Target, the peptidoglycan-associated lipoprotein from Rhodospirillaceae (possibly one domain of it): MRSALLVVLCLLASACTPEAGDELIHREPPVQPQRGQATEEYNHGPGDRVFFATDQSDLSEEARRTLERQARFLAFYPSIKVQIEGHADERGTREYNLALGQRRAEAVQTYLIALGVGAGRLSLVSYGKERPAALGSGDAIWRQNRRAVSLFILDASVPKNILPGYPR

Starting design, a nanobody: QVQLQESGGGLVEAGGSLRLSCLGSGLTSIIFAMGWFRQAPGKEREFVASIELGSGSTNYADSVKGRFTISRDNAKNTVYLQMSSLKPEDTAVYYCAGLTPGFEFVWGQGTQVTVSS

Backbone model:
Amino acid sequence: MRSALLVVLCLLASACTPEAGDELIHREPPVQPQRGQATEEYNHGPGDRVFFATDQSDLSEEARRTLERQARFLAFYPSIKVQIEGHADERGTREYNLALGQRRAEAVQTYLIALGVGAGRLSLVSYGKERPAALGSGDAIWRQNRRAVSLFILDASVPKNILPGYPR
Amino acid sequence: QVQLQESGGGLVEAGGSLRLSCLGSGLTSIIFAMGWFRQAPGKEREFVASIELGSGSTNYADSVKGRFTISRDNAKNTVYLQMSSLKPEDTAVYYCAGLTPGFEFVWGQGTQVTVSS
């Protein structure tokens, strides 16, 4: 009796579905894990943003935990600088929200400095309500816009795959 | 759990050399970067050097660039700090640290380095 040969023929036709609207992206994958590496969490970084209550610039417990992770990441990669963007939701004047965004960015800066991040590594900008993360109105939208965003600025000495998906 | 144990500390004359080792044990597969921090008496703990365990990419504090070299041996779960041209200012307790996927530190117990003038 001849044994049936189990040959799994992979049809290449499944690779013919183009991704609509996507730019040609030349991403390097994360470094494949060797012993002692967990690349999936590494691919998402320590978290890049914190959120605020209406008209507030104080840091919640969740916000402080995120910034503590950022500070630990920054401690291992001392050449990374951070631009801290302050944002607000649509309500109120442009001037009011610009000032509120500034106070939110300052709260993040102050906390990162207290965690040991050198002040020279941090820069601030407020966009007020001019750069919403979510468009529209209503509480669900506004809570996404009341935020401070840490933009990690890599230099040529930092491996490009440290923050996969981070804009180049 | 992950545990880190430093070794190789001691007394050395200024201008001398010393090699620190950090041995990882337990669930070390979750550590993606390791490094060295130091704390001198009355000072805050400061960064010295780090290495990404996958890529081998390294970082150094400005105060140690050109004098210290961090390296790894992934097969032995060990990271080394080769210290050369030691100065009295390098006197500190040296701590090994591992960075987990949650961006939490795992710390060693520390090893004393004393540089005599």

The site centers on a helix of the target carrying R69, R72, F73, A75 and F76, followed by Y77 and P78 in a loop. The nanobody surrounds target F76 with A33 from CDR1, S50 from CDR2, the framework residues F37 and F47, and A97, L99 and F105 from CDR3. Binder E104 forms a salt bridge with target R72. Numbering is sequential along each chain, with no antibody scheme applied.

Every structure and binding outcome here is a prediction, with no measured affinity behind it. Each mutant is built on the best design so far and compared with it.

What does G35S+E52A+F105Y do to the starting design? The mutant ranks far lower and cannot be placed reliably on the target. Binder G35 and E52 only graze the target, whereas F105 lies against target R72 and F76. A new hydroxyl may fit poorly there, but any of the substitutions could be responsible.

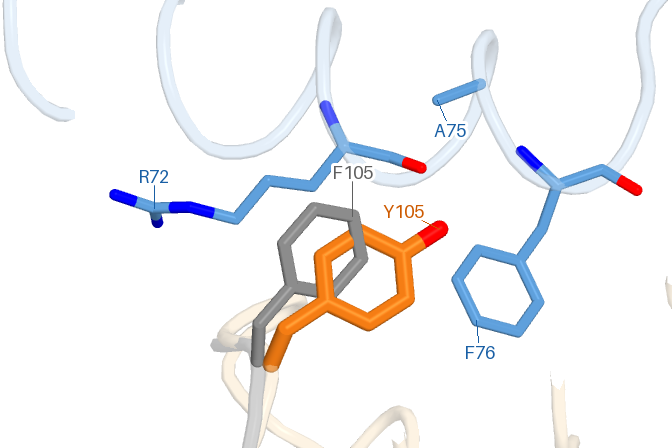
F105Y overlaid on the earlier pose, with the old side chain gray, the new one orange, and target R72, A75 and F76 blue. Here and below, any dashes link polar atoms that lie close in one sampled model; the text counts only contacts that most of the models share.

How does T28N+E52W fare? It is less likely to bind, by the model, and its position is uncertain. Binder T28 has no lasting contact to lose, while E52 sits just within reach of target Y42, Y77 and P159. Tryptophan might crowd that space, though its effect is not isolated.

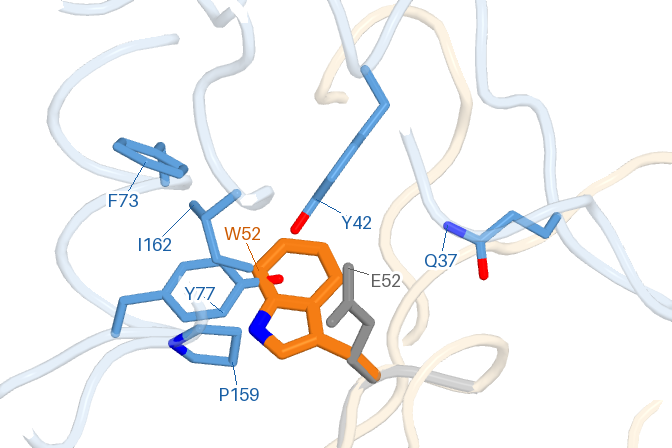
E52W overlaid on the earlier pose, near target Y42, Y77 and P159.

What about S50N alone, in CDR2? The modelled interface deteriorates. Like serine, asparagine touches target F76 and hydrogen bonds to its backbone, but the nanobody shifts and binder N59 loses its packing against target P78. The longer side chain may keep the bond at the expense of the surrounding fit.

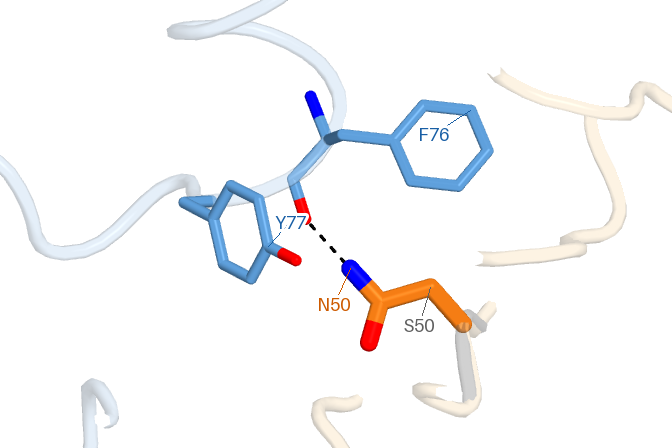
S50N with target F76 and Y77.

Where does I31V+M34F+L99W land? It ranks far lower, with no dependable pose. In the starting design, I31 has no steady contact, M34 brushes target F76, and L99 rests against that ring. Larger aromatics could overfill the space around it, although the contacts cannot confirm this.

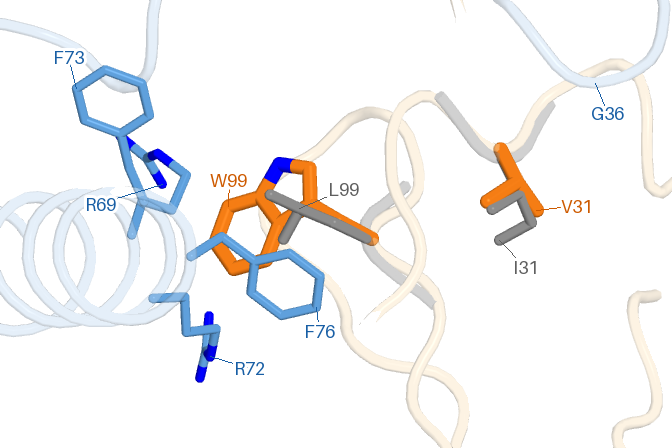
L99W and I31V overlaid on the earlier pose, with target R69, R72, F73 and F76.

What happens with A33V in CDR1? This mutant is expected to be a much stronger binder and becomes the best design so far. Valine touches target F76 as alanine does, but offers more nonpolar surface. The pose adjusts, binder E52 gains a hydrogen bond to target Y77, and binder F103 reaches target Y42. A snugger fit around F76 plausibly helps seat the other loops.

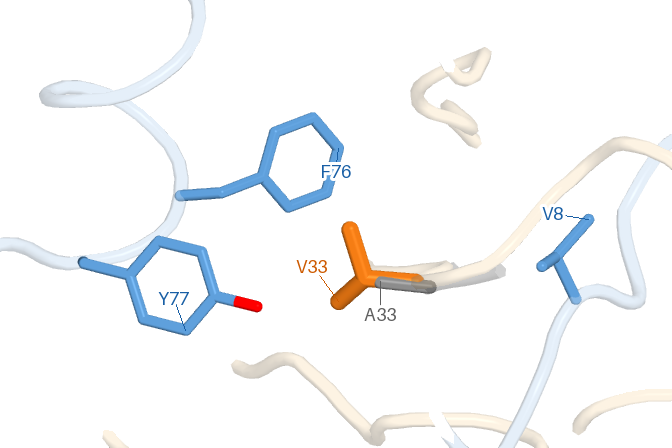
A33V with target F76 and Y77.

With V33 carried forward, what does I31L+V33A do? The modelled interface deteriorates sharply. Binder position 31 makes no steady contact either way, and alanine still touches target F76. In the shifted pose, binder A97 gains contact with F76 while binder F103 loses target Y42. Undoing the valine substitution is the likeliest cause.

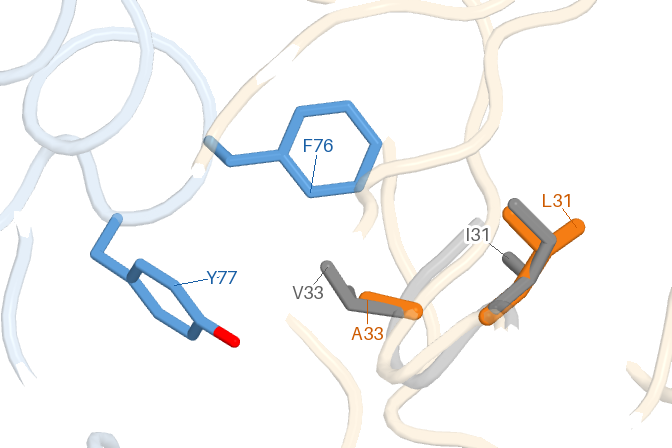
V33A and I31L with target F76 and Y77.

And I31L+V33E+P101Y? The model finds it far less likely to bind and gives it no trustworthy placement. Binder I31 has no stable partner, V33 meets target F76, and P101 meets target A38 and E41. Burying a carboxylate against a phenyl ring is generally costly, which makes V33E a reasonable suspect.

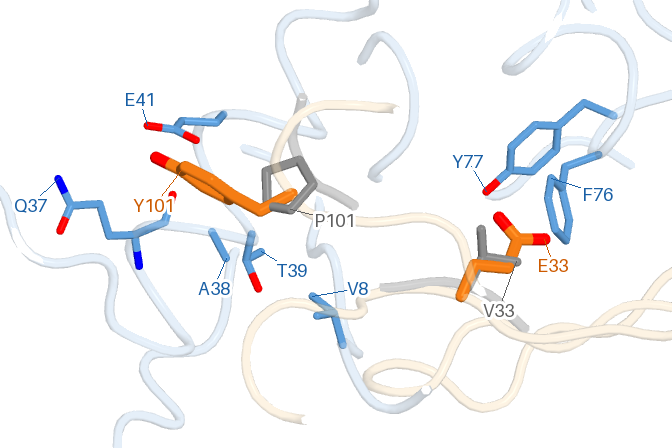
V33E and P101Y overlaid on the earlier pose, with target A38, E41, F76 and Y77.

How does L27G+G54I+N59K compare? A much weaker binder is expected, and the pose is unresolved. Of the original residues, only N59 reaches the target, lightly touching its P78 and S157. These contacts explain little, though adding and removing glycines could alter the shapes of the loops.

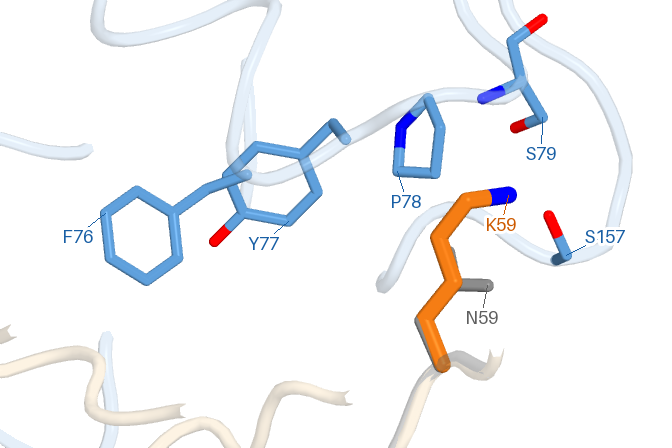
N59K overlaid on the earlier pose, near target P78, S79 and S157.

What comes of S57G+G98L+L99T? It ranks far lower, without a convincing docked position. Before the change, binder S57 contacts target P159, G98 skims target F76, and L99 lies against target R72 and F76. Leucine at 98 may crowd the ring, while the shorter, more polar threonine may cover it less well.

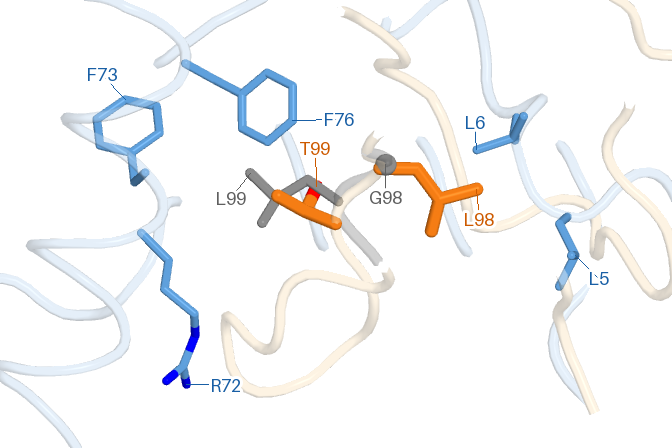
L99T and G98L overlaid on the earlier pose, with target R72, F73 and F76.

What does F105D do by itself? Binding becomes far less likely, by the model, and no reliable pose emerges. The binder's phenylalanine covers parts of target R72 and F76. Aspartate could in principle pair with the arginine, but in this sequence that apparently does not make up for losing the ring.

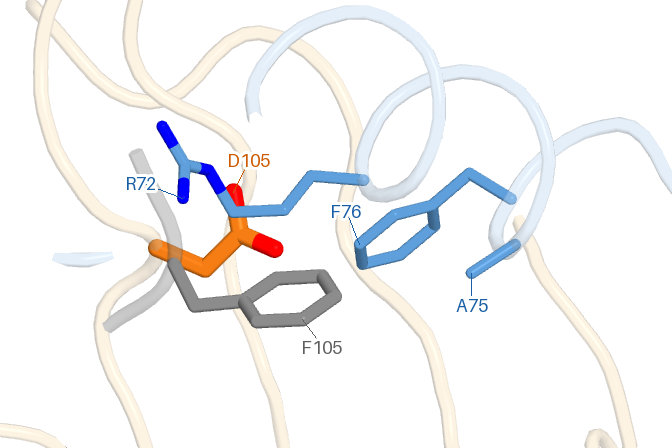
F105D overlaid on the earlier pose, with target R72, A75 and F76.

What is the effect of T28S+I30M in CDR1? The mutant ranks lower and adopts a different pose. Binder I30 touches target P33, whereas methionine finds no lasting partner, and position 28 has none in either design. The lost contact may matter, but the rearrangement makes the cause hard to locate.

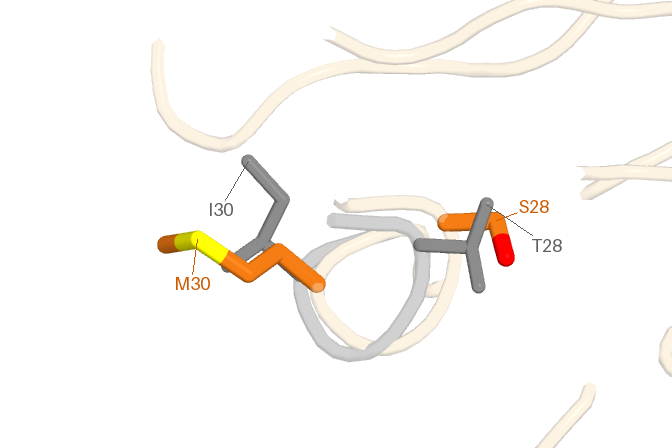
T28S and I30M, with no target residue close enough to be drawn.

How does the model judge I31K+V33T+G54E? It expects a weaker binder. Neither new charge engages the target steadily. Binder T33 keeps the contact with target F76 and adds a hydrogen bond to Y77, yet the pose shifts and binder F103 leaves target Y42. Threonine is shaped much like valine, so this position may prefer a nonpolar side chain, though the charges could also contribute.

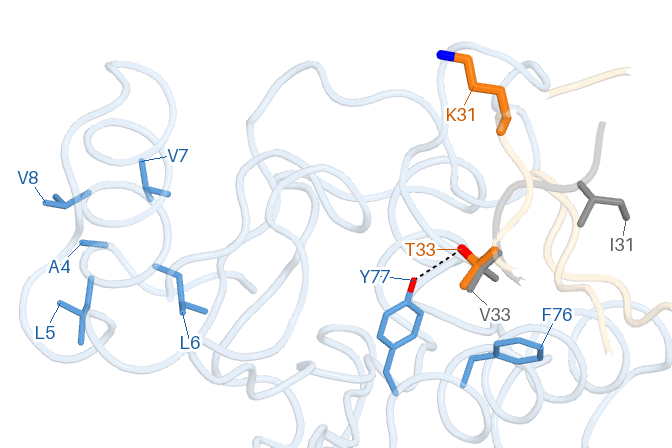
V33T and I31K with target F76, Y77 and the stretch from A4 to V8.

What does L53M+P101Y bring? The modelled interface improves, and both substitutions join V33 in the best design so far. Binder P101 touches target A38 and E41, while tyrosine instead settles against target Y42, which binder F103 releases as the pose shifts. Position 53 has no steady contact before or after. Aromatic packing is a plausible explanation, but a contribution from methionine cannot be excluded.

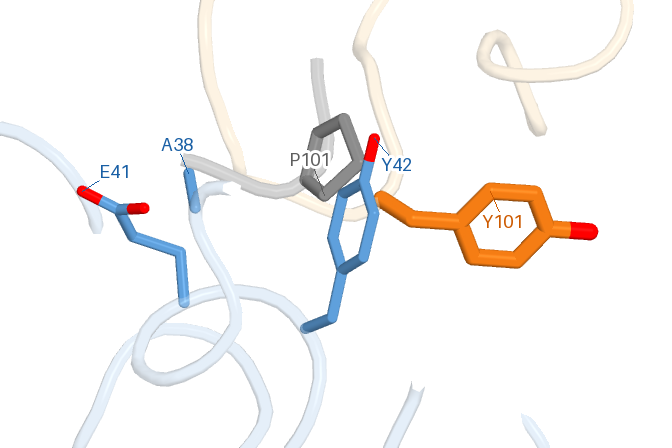
P101Y with target A38, E41 and Y42.

What if the binder now takes E104Y? It ranks far lower, and the model cannot settle on a pose. Glutamate forms a salt bridge with target R72 that a bulky, neutral tyrosine cannot reproduce. This suggests that the charge pair helps anchor CDR3.

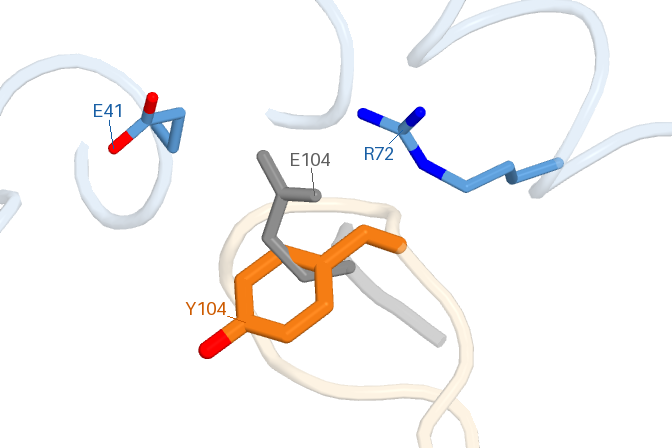
E104Y overlaid on the earlier pose, with target E41 and R72.

How about F103L next door? This is expected to be a much weaker binder. Binder F103 nestles among target G45, P46, R69 and F73, and its backbone hydrogen bonds to target R72. In a different pose, leucine keeps only F73 of these and meets target I162, L163 and P164. Hydrophobicity alone seems insufficient, and the site probably needs the broad, flat ring.

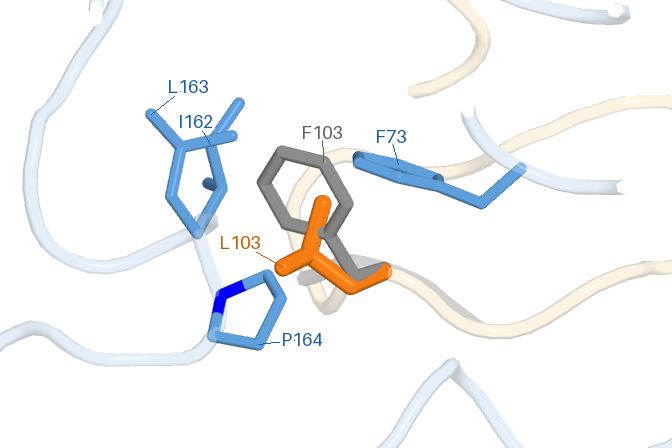
F103L with target F73, I162, L163 and P164.

What does E52G+S55R+F105D do? It ranks higher and becomes the best design so far. Binder D105 gives up target F76 but stays against R72 and forms a salt bridge with it. Glycine at 52 loses the hydrogen bond to target Y77 and the contact with P159, while R55 only grazes target A156. Elsewhere, binder V33 gains contact with target Y77, S50 hydrogen bonds to the backbone of target F76, and S57 meets target S157.

Since F105D alone ranks far lower in the earlier background, its effect appears to depend on context. Removing E52 may let the binder sit closer, or the CDR2 substitutions may offset the added negative charge. M53 and Y101 are also present now, so no single substitution can take the credit.

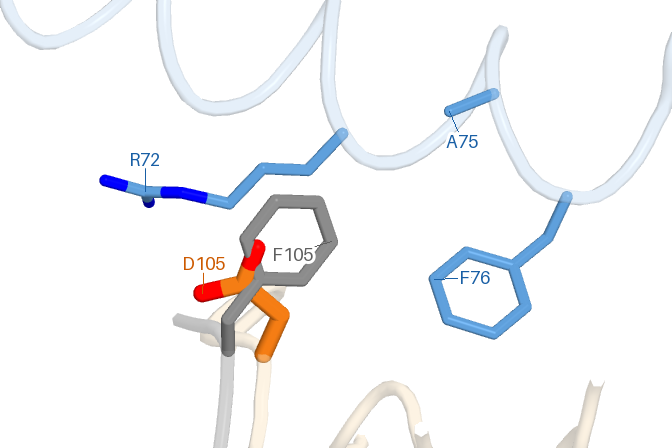
F105D with target R72, A75 and F76.

The best design overall carries A33V+E52G+L53M+S55R+P101Y+F105D. It ranks far higher than the start, and its interface is predicted with confidence.

Its sequence is: QVQLQESGGGLVEAGGSLRLSCLGSGLTSIIFVMGWFRQAPGKEREFVASIGMGRGSTNYADSVKGRFTISRDNAKNTVYLQMSSLKPEDTAVYYCAGLTYGFEDVWGQGTQVTVSS

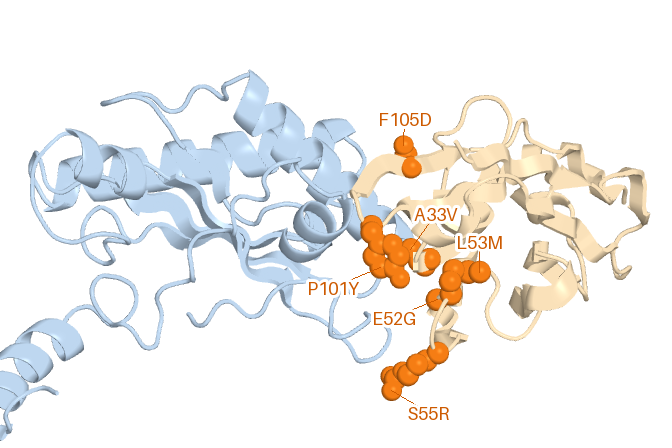
The whole final complex, with the target pale blue, the binder pale orange, and side chains that differ from the start as orange spheres.

The predictions favor a close, mostly nonpolar enclosure for target F76, made from binder V33, F37, F47, A97 and L99. Valine at 33 has the clearest support, since it improves the modelled interface by itself. At the rim, a small serine at binder position 50 is preferred to asparagine for hydrogen bonding to the target backbone.

In CDR3, the model favors phenylalanine at 103 against target G45, P46, R69 and F73, and glutamate at 104 opposite target R72. Binder Y101 against target Y42 and D105 beside target R72 also belong to the best design, but each is supported only in combination.

The changes to avoid, by these predictions, are removing the binder's ring at 103 or its charge at 104, and assuming that aspartate at 105 works in any background. More tentatively, since they come with other substitutions, polar residues at 33 and 99 and extra bulk at 98 or 99 also look unfavorable around target F76.